Side-chain swaps in a minibinder against a DUF5348 domain-containing protein

The target is a DUF5348 domain-containing protein from Bacillaceae.

Target sequence: MIFDVKDQKWKLWFGQQSYDTFEGMYFEIRIFNHYHRTSLGKEEGWFVTMEEDVSFDLRIFEVYKIRIISTELLTLFDDVPPF

Starting binder sequence: SQEEIDKLFEQIYENGKELKRALLAGDKRLIDILVPRILKLMKQHAALKDGLDIGSITVKAAYTYDKKGRKHLNVTARDKNGNILFRIRISADN

All structures and binding outcomes are computed predictions, with no experiment behind them.

Round 1 makes the swap F9G in helix 1 of the starting binder, which has no reliable placement on the target. The swap is predicted to favor binding, and the variant becomes the incumbent. G9 only grazes the target's F32, so removing the ring may give the helix room to settle.

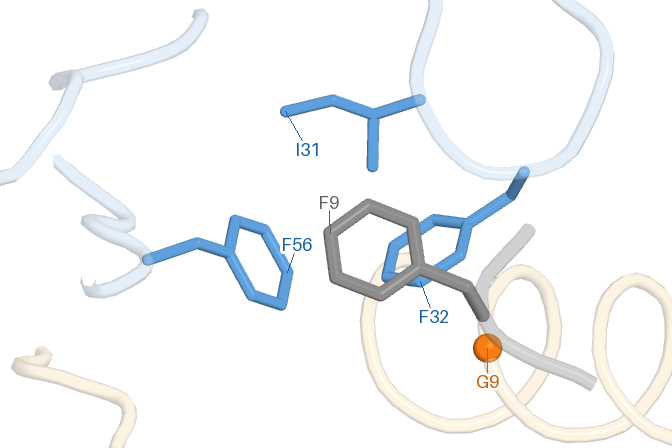
F9G beside target I31, F32 and F56, with the old side chain gray, the new residue orange and target residues blue. Throughout, dashed lines are the polar contacts of just the one model drawn; some don't hold up in repeat predictions, and the text doesn't count them.

Round 2 tries G9Y at the same position beside target F32. This variant underperforms the incumbent in predicted binding, so G9 stays. The binder can no longer be placed with confidence, consistent with an aromatic ring crowding this spot.

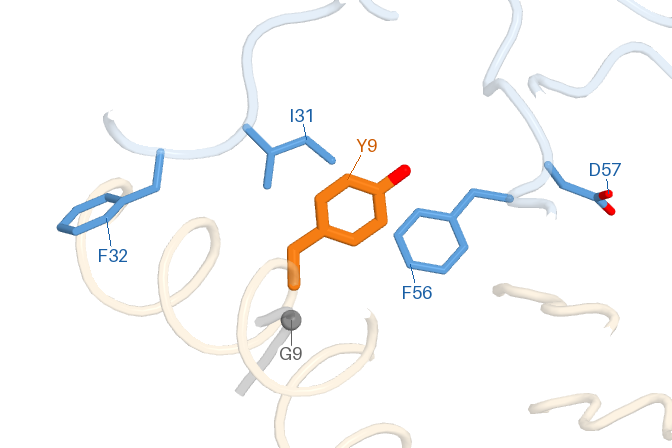
G9Y with target I31, F32, F56 and D57.

Round 3 pairs Y13F with R21K in helix 1. Y13 rests against target H36, M50, V54 and F56, and R21 forms a salt bridge with target E52. Together the swaps yield a far looser predicted binder and are dropped. No dependable pose remains, and the lost hydroxyl cannot be separated from the change of cation as the cause.

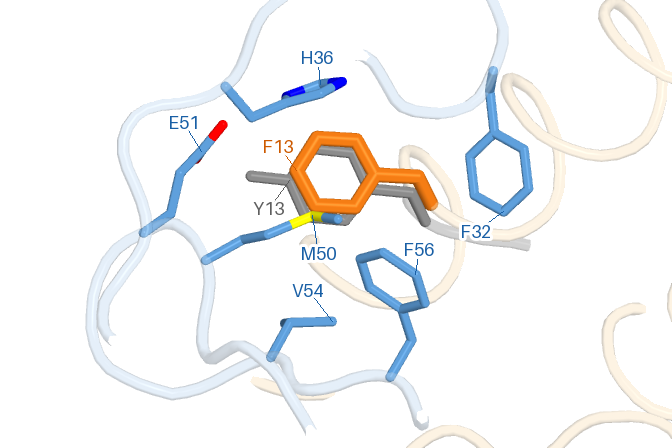
Y13F with target F32, H36, M50, E51, V54 and F56.

Round 4 makes D66E in strand 1, where D66 lies near the like-charged target E43. It sharply lowers predicted affinity and is not kept. The binding mode becomes uncertain; possibly the longer side chain pushes the negative charges closer together.

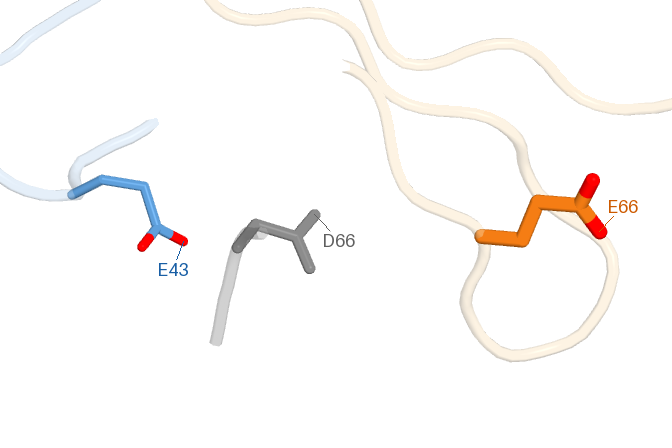
D66E laid onto the earlier design's pose, beside target E43.

Round 5 makes K20R in helix 1. K20 contacts target E52, hydrogen-bonds to its backbone and forms a salt bridge with target D53. Predicted affinity improves greatly, and R20 is carried forward. Arginine keeps the E52 contacts and packs against D53, here without the salt bridge, while binder Y13 gains a hydrogen bond to the backbone of target E51. The broad guanidinium group may seat the helix better against this acidic turn.

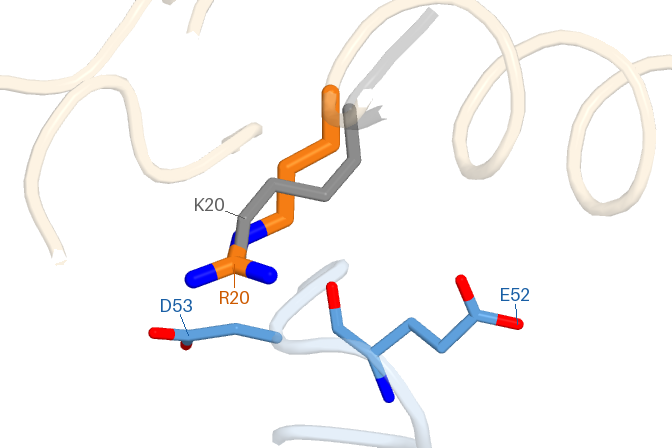
K20R with target E52 and D53.

Round 6 tries G9F, replacing the glycine that skims target F32. The swap is expected to weaken the complex and is set aside. F9 packs against target I31 and F56, and binder E3 reaches F32, but binder D6 and R89 lose packing with target N33 and S55, respectively. The ring seems to fit at the expense of contacts elsewhere.

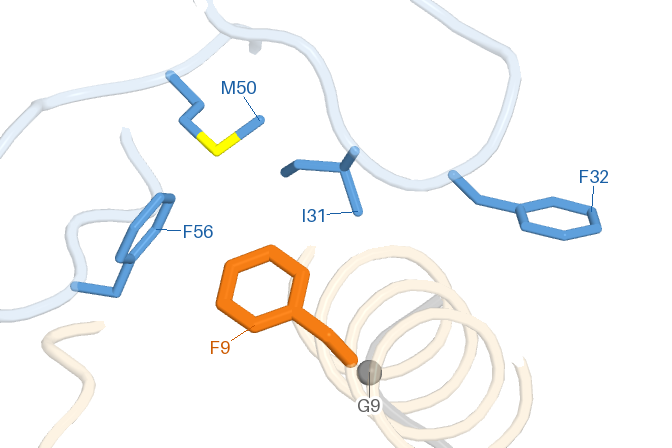
G9F with target I31, F32, M50 and F56.

Round 7 combines H45L in helix 2 with I90Y in strand 3. H45 lightly touches target F32, as I90 does target D53 and V54. The pair is predicted to strongly disfavor binding and is dropped. L45 and Y90 now pack against F32 and V54, respectively, but binder D6 loses F32, and binder Y13 loses V54 and its bond to target E51. Either swap could be displacing helix 1.

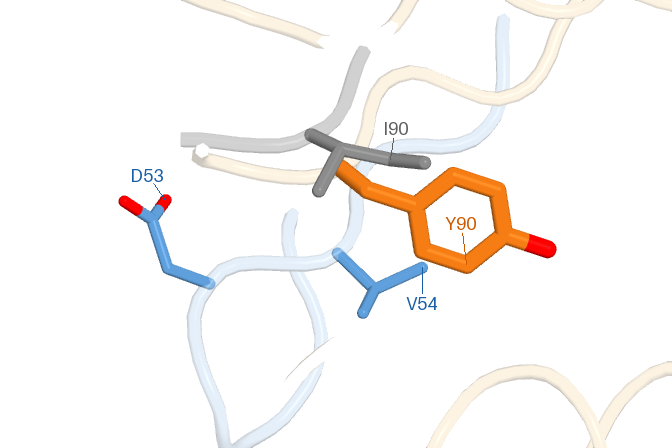
I90Y with target D53 and V54.

Round 8 makes Y13K, replacing the ring that lies against target H36, M50, V54 and F56 and bonds to the E51 backbone. The variant falls far short of the incumbent in predicted binding, so Y13 stays. No reliable pose emerges, probably because a flexible, charged chain is a poor cover for this largely nonpolar patch.

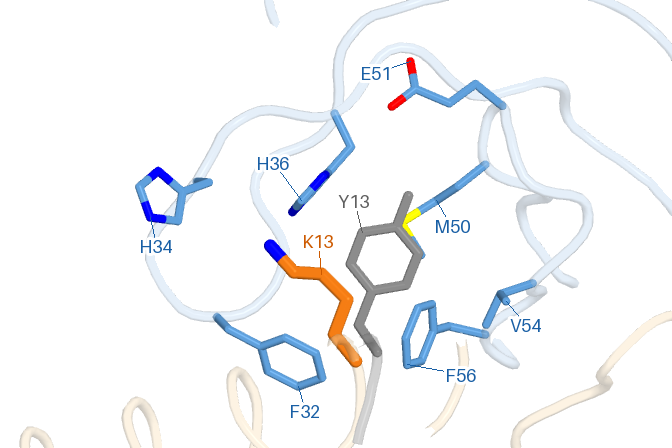
Y13K with target F32, H34, H36, M50, E51, V54 and F56.

Round 9 makes D6S in helix 1, where D6 sits against target F32 and N33. It yields a much looser binder in the prediction and is discarded. S6 keeps both contacts, while the distant binder K67 loses its hydrogen bond to the backbone of target K42. The local contacts do not explain so large a loss.

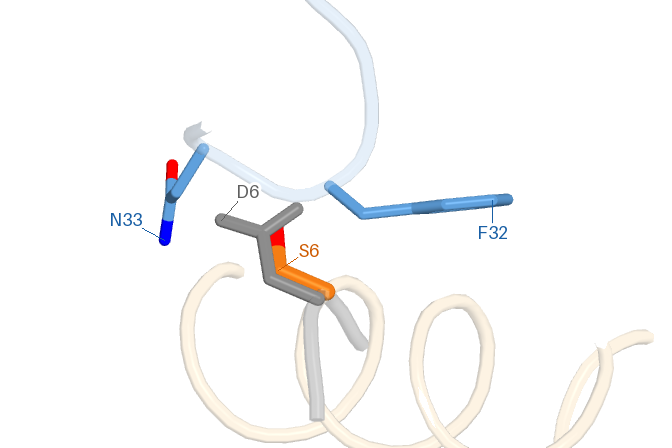
D6S with target F32 and N33.

Round 10 makes G16H in helix 1, where glycine just brushes target V54. It greatly lowers computed affinity, and G16 remains. The variant has no trustworthy placement, suggesting that the helix passes too close to the target strand to admit an imidazole ring.

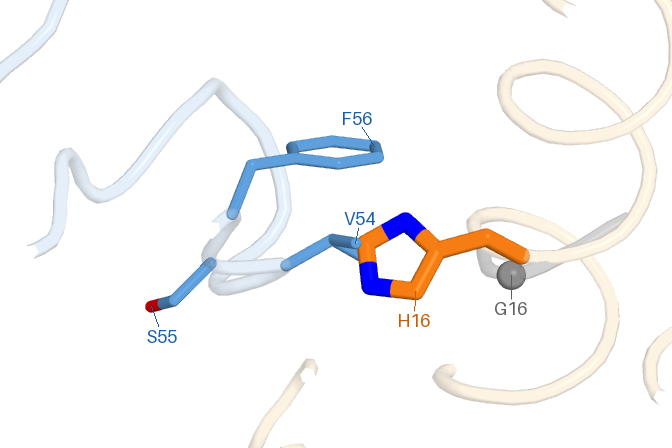
G16H laid onto the earlier design's pose, beside target V54, S55 and F56.

Round 11 joins E10L in helix 1 with I88Q in strand 3. E10 touches and hydrogen-bonds to target H34, and I88 packs against target F56. Predicted affinity improves, and both swaps enter the incumbent. L10 gives up the hydrogen bond but lies against target F32 and H34, while Q88 spans target V54 and F56. Broader packing may account for the gain, though neither swap can be credited alone.

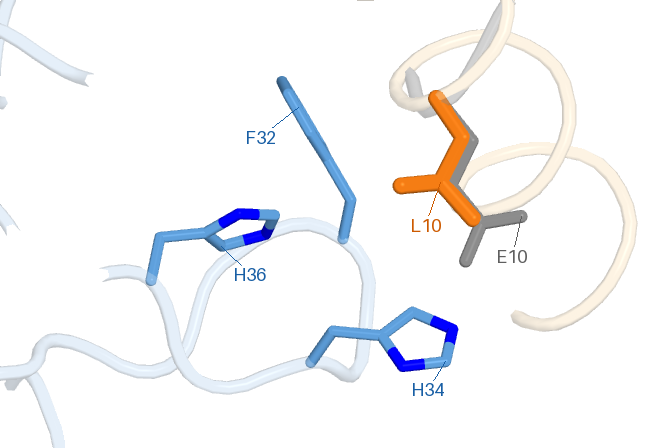
E10L with target F32, H34 and H36.

Round 12 couples G9F, at the edge of target F32, with Q88V, where glutamine covers target V54 and F56. The pair is expected to leave the complex about as strong and is not adopted. F9 meets target I31, M50 and F56, and V88 keeps only F56. Binder E3 and D6 gain contacts around target F32, while D6, L10 and I12 lose others. The smaller valine may make room for a ring that is otherwise costly.

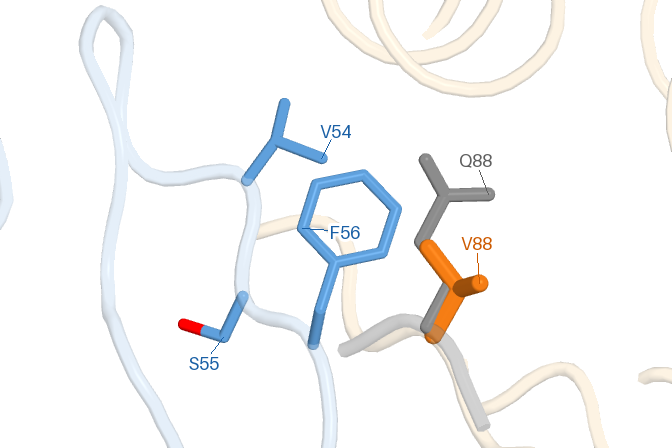
Q88V with target V54, S55 and F56.

Round 13 makes F86I and S91R in strand 3. F86 packs against target F32 and F56, and S91 touches target D53 and pairs with it backbone to backbone. The swaps favor binding in the prediction, and both are kept. I86 retains only F56, while R91 preserves the serine's contacts and adds a salt bridge to D53. Reduced bulk at 86 or a longer side chain at 91 could be responsible.

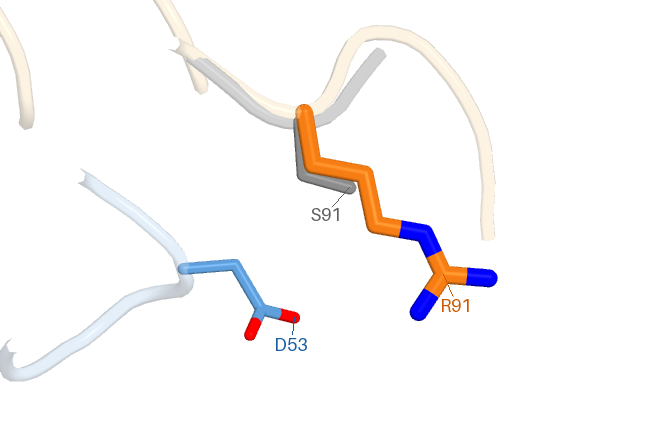
S91R with target D53.

Round 14 applies Y13K to the new incumbent, where Y13 still contacts target H36, M50, V54, F56 and the E51 backbone. The variant underperforms the incumbent by a wide predicted margin and is dropped. K13 reaches H36, M50 and F56 but loses V54 and the hydrogen bond, and binder R87 and R89 lose their salt bridges to target E44. Lysine apparently cannot reproduce the fit of tyrosine's ring and hydroxyl.

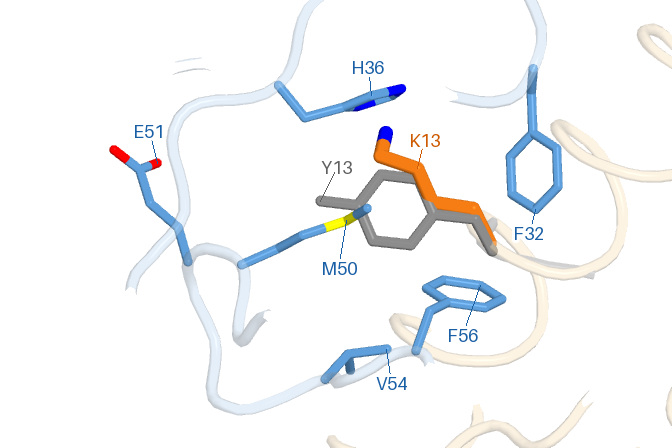
Y13K with target F32, H36, M50, E51, V54 and F56.

Round 15 makes Q88M, where glutamine lies over target V54 and F56. It yields a looser predicted binder, so Q88 stays. Methionine touches the same residues, leaving no local explanation. Elsewhere, helix 1 gains packing against target I31 and F32, while binder D6, D66 and K67 lose contacts with target N33, E43 and E23, respectively, suggesting a shifted pose.

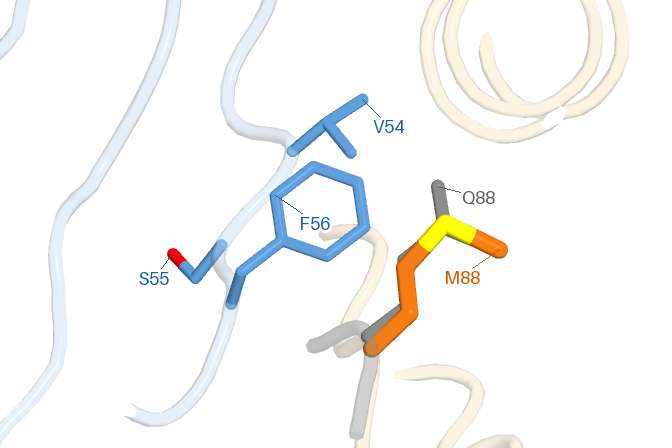
Q88M with target V54, S55 and F56.

Round 16 combines D6N and I90R. D6 packs against target F32 and N33, and I90 scarcely reaches target D53. The pair lowers predicted affinity steeply and is discarded. With no reliable pose, the cause is unresolved, although each position also figures in an earlier large loss.

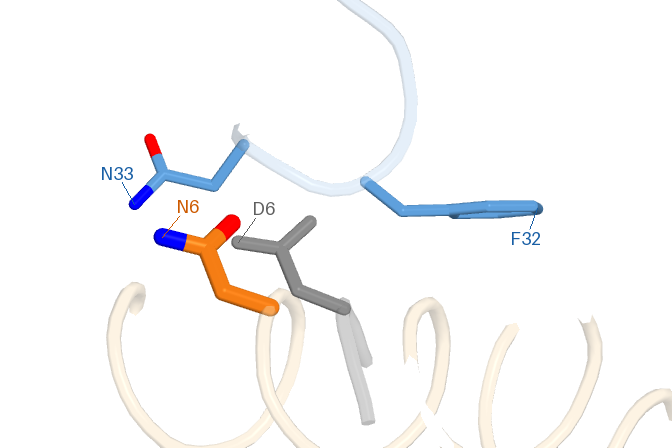
D6N with target F32 and N33.

Round 17 pairs I12R in helix 1 with D50N in helix 2. I12 rests on target F56, and D50 forms a salt bridge with target R59. Predicted affinity worsens greatly, and neither swap is kept. R12 still meets F56, but N50 only grazes R59. Binder K49 also loses target R59 and E62, and binder I86 loses F56. Both the charge beside a nonpolar patch and the broken ion pairs are plausible causes.

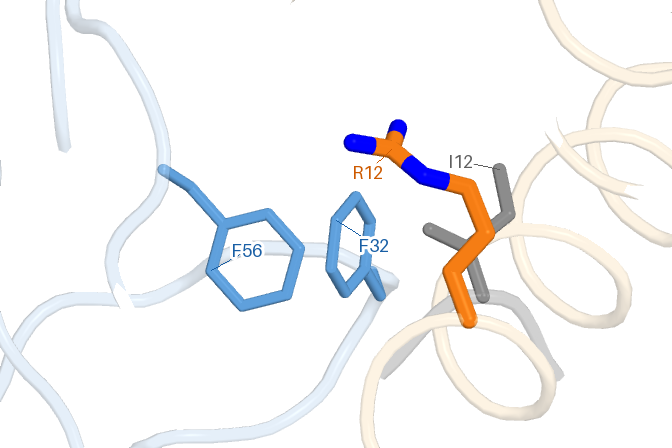
I12R with target F32 and F56.

Round 18 makes R91M, where arginine holds target D53 through backbone pairing, packing and a salt bridge. The swap is expected to leave the strength of the complex essentially unchanged, and R91 stays. M91 keeps the pairing and packing, so the salt bridge appears dispensable and probably does not explain the gain in round 13.

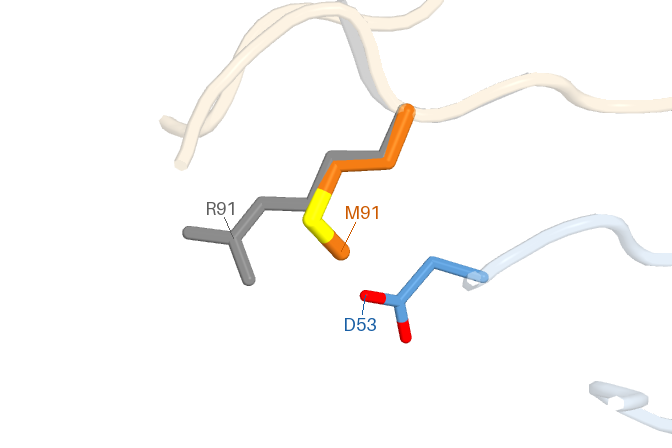
R91M with target D53.

The best design overall is the round 13 variant, carrying F9G, E10L, K20R, F86I, I88Q and S91R. It has a confidently modelled interface and is predicted to bind far better than the starting binder.

Final binder sequence: SQEEIDKLGLQIYENGKELRRALLAGDKRLIDILVPRILKLMKQHAALKDGLDIGSITVKAAYTYDKKGRKHLNVTARDKNGNILIRQRIRADN

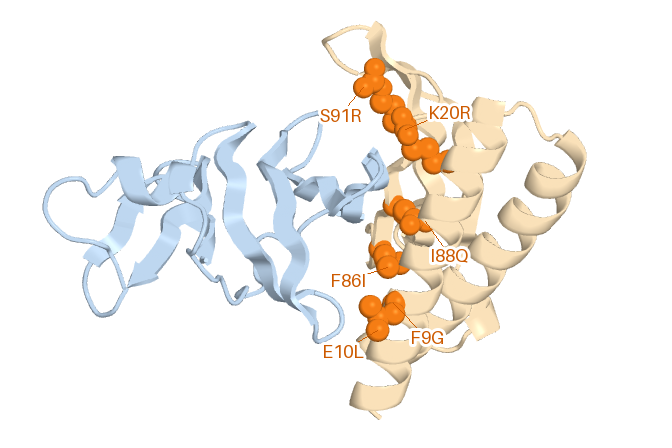
The final complex, with the target pale blue, the binder pale orange and side chains that differ from the start as orange spheres.

The predictions favor a binder that covers the target's nonpolar F32, M50, V54 and F56 without crowding them. In binder helix 1, that means tyrosine at 13, arginine at 20 beside target E52 and D53, aspartate at 6, and glycine at 9 and 16. Binder L10, I12 and I86 add nonpolar packing, though none is tested alone, and glutamine is preferred to methionine at 88.

In the favored design, binder strand 3 also pairs with the target backbone at D53, S55 and D57. Binder R87 and R89 meet the acidic target E44 and D57, while position 91 accepts arginine or methionine. Binder R21, K49, D50 and K67 offer opposite charges to target E52, E62, R59 and E23, respectively. The predictions disfavor lysine at 13, histidine at 16, serine at 6, glutamate at 66 and an aromatic ring introduced alone at 9. The paired swaps that enlarge residue 90, or that charge 12 while neutralizing 50, are also disfavored.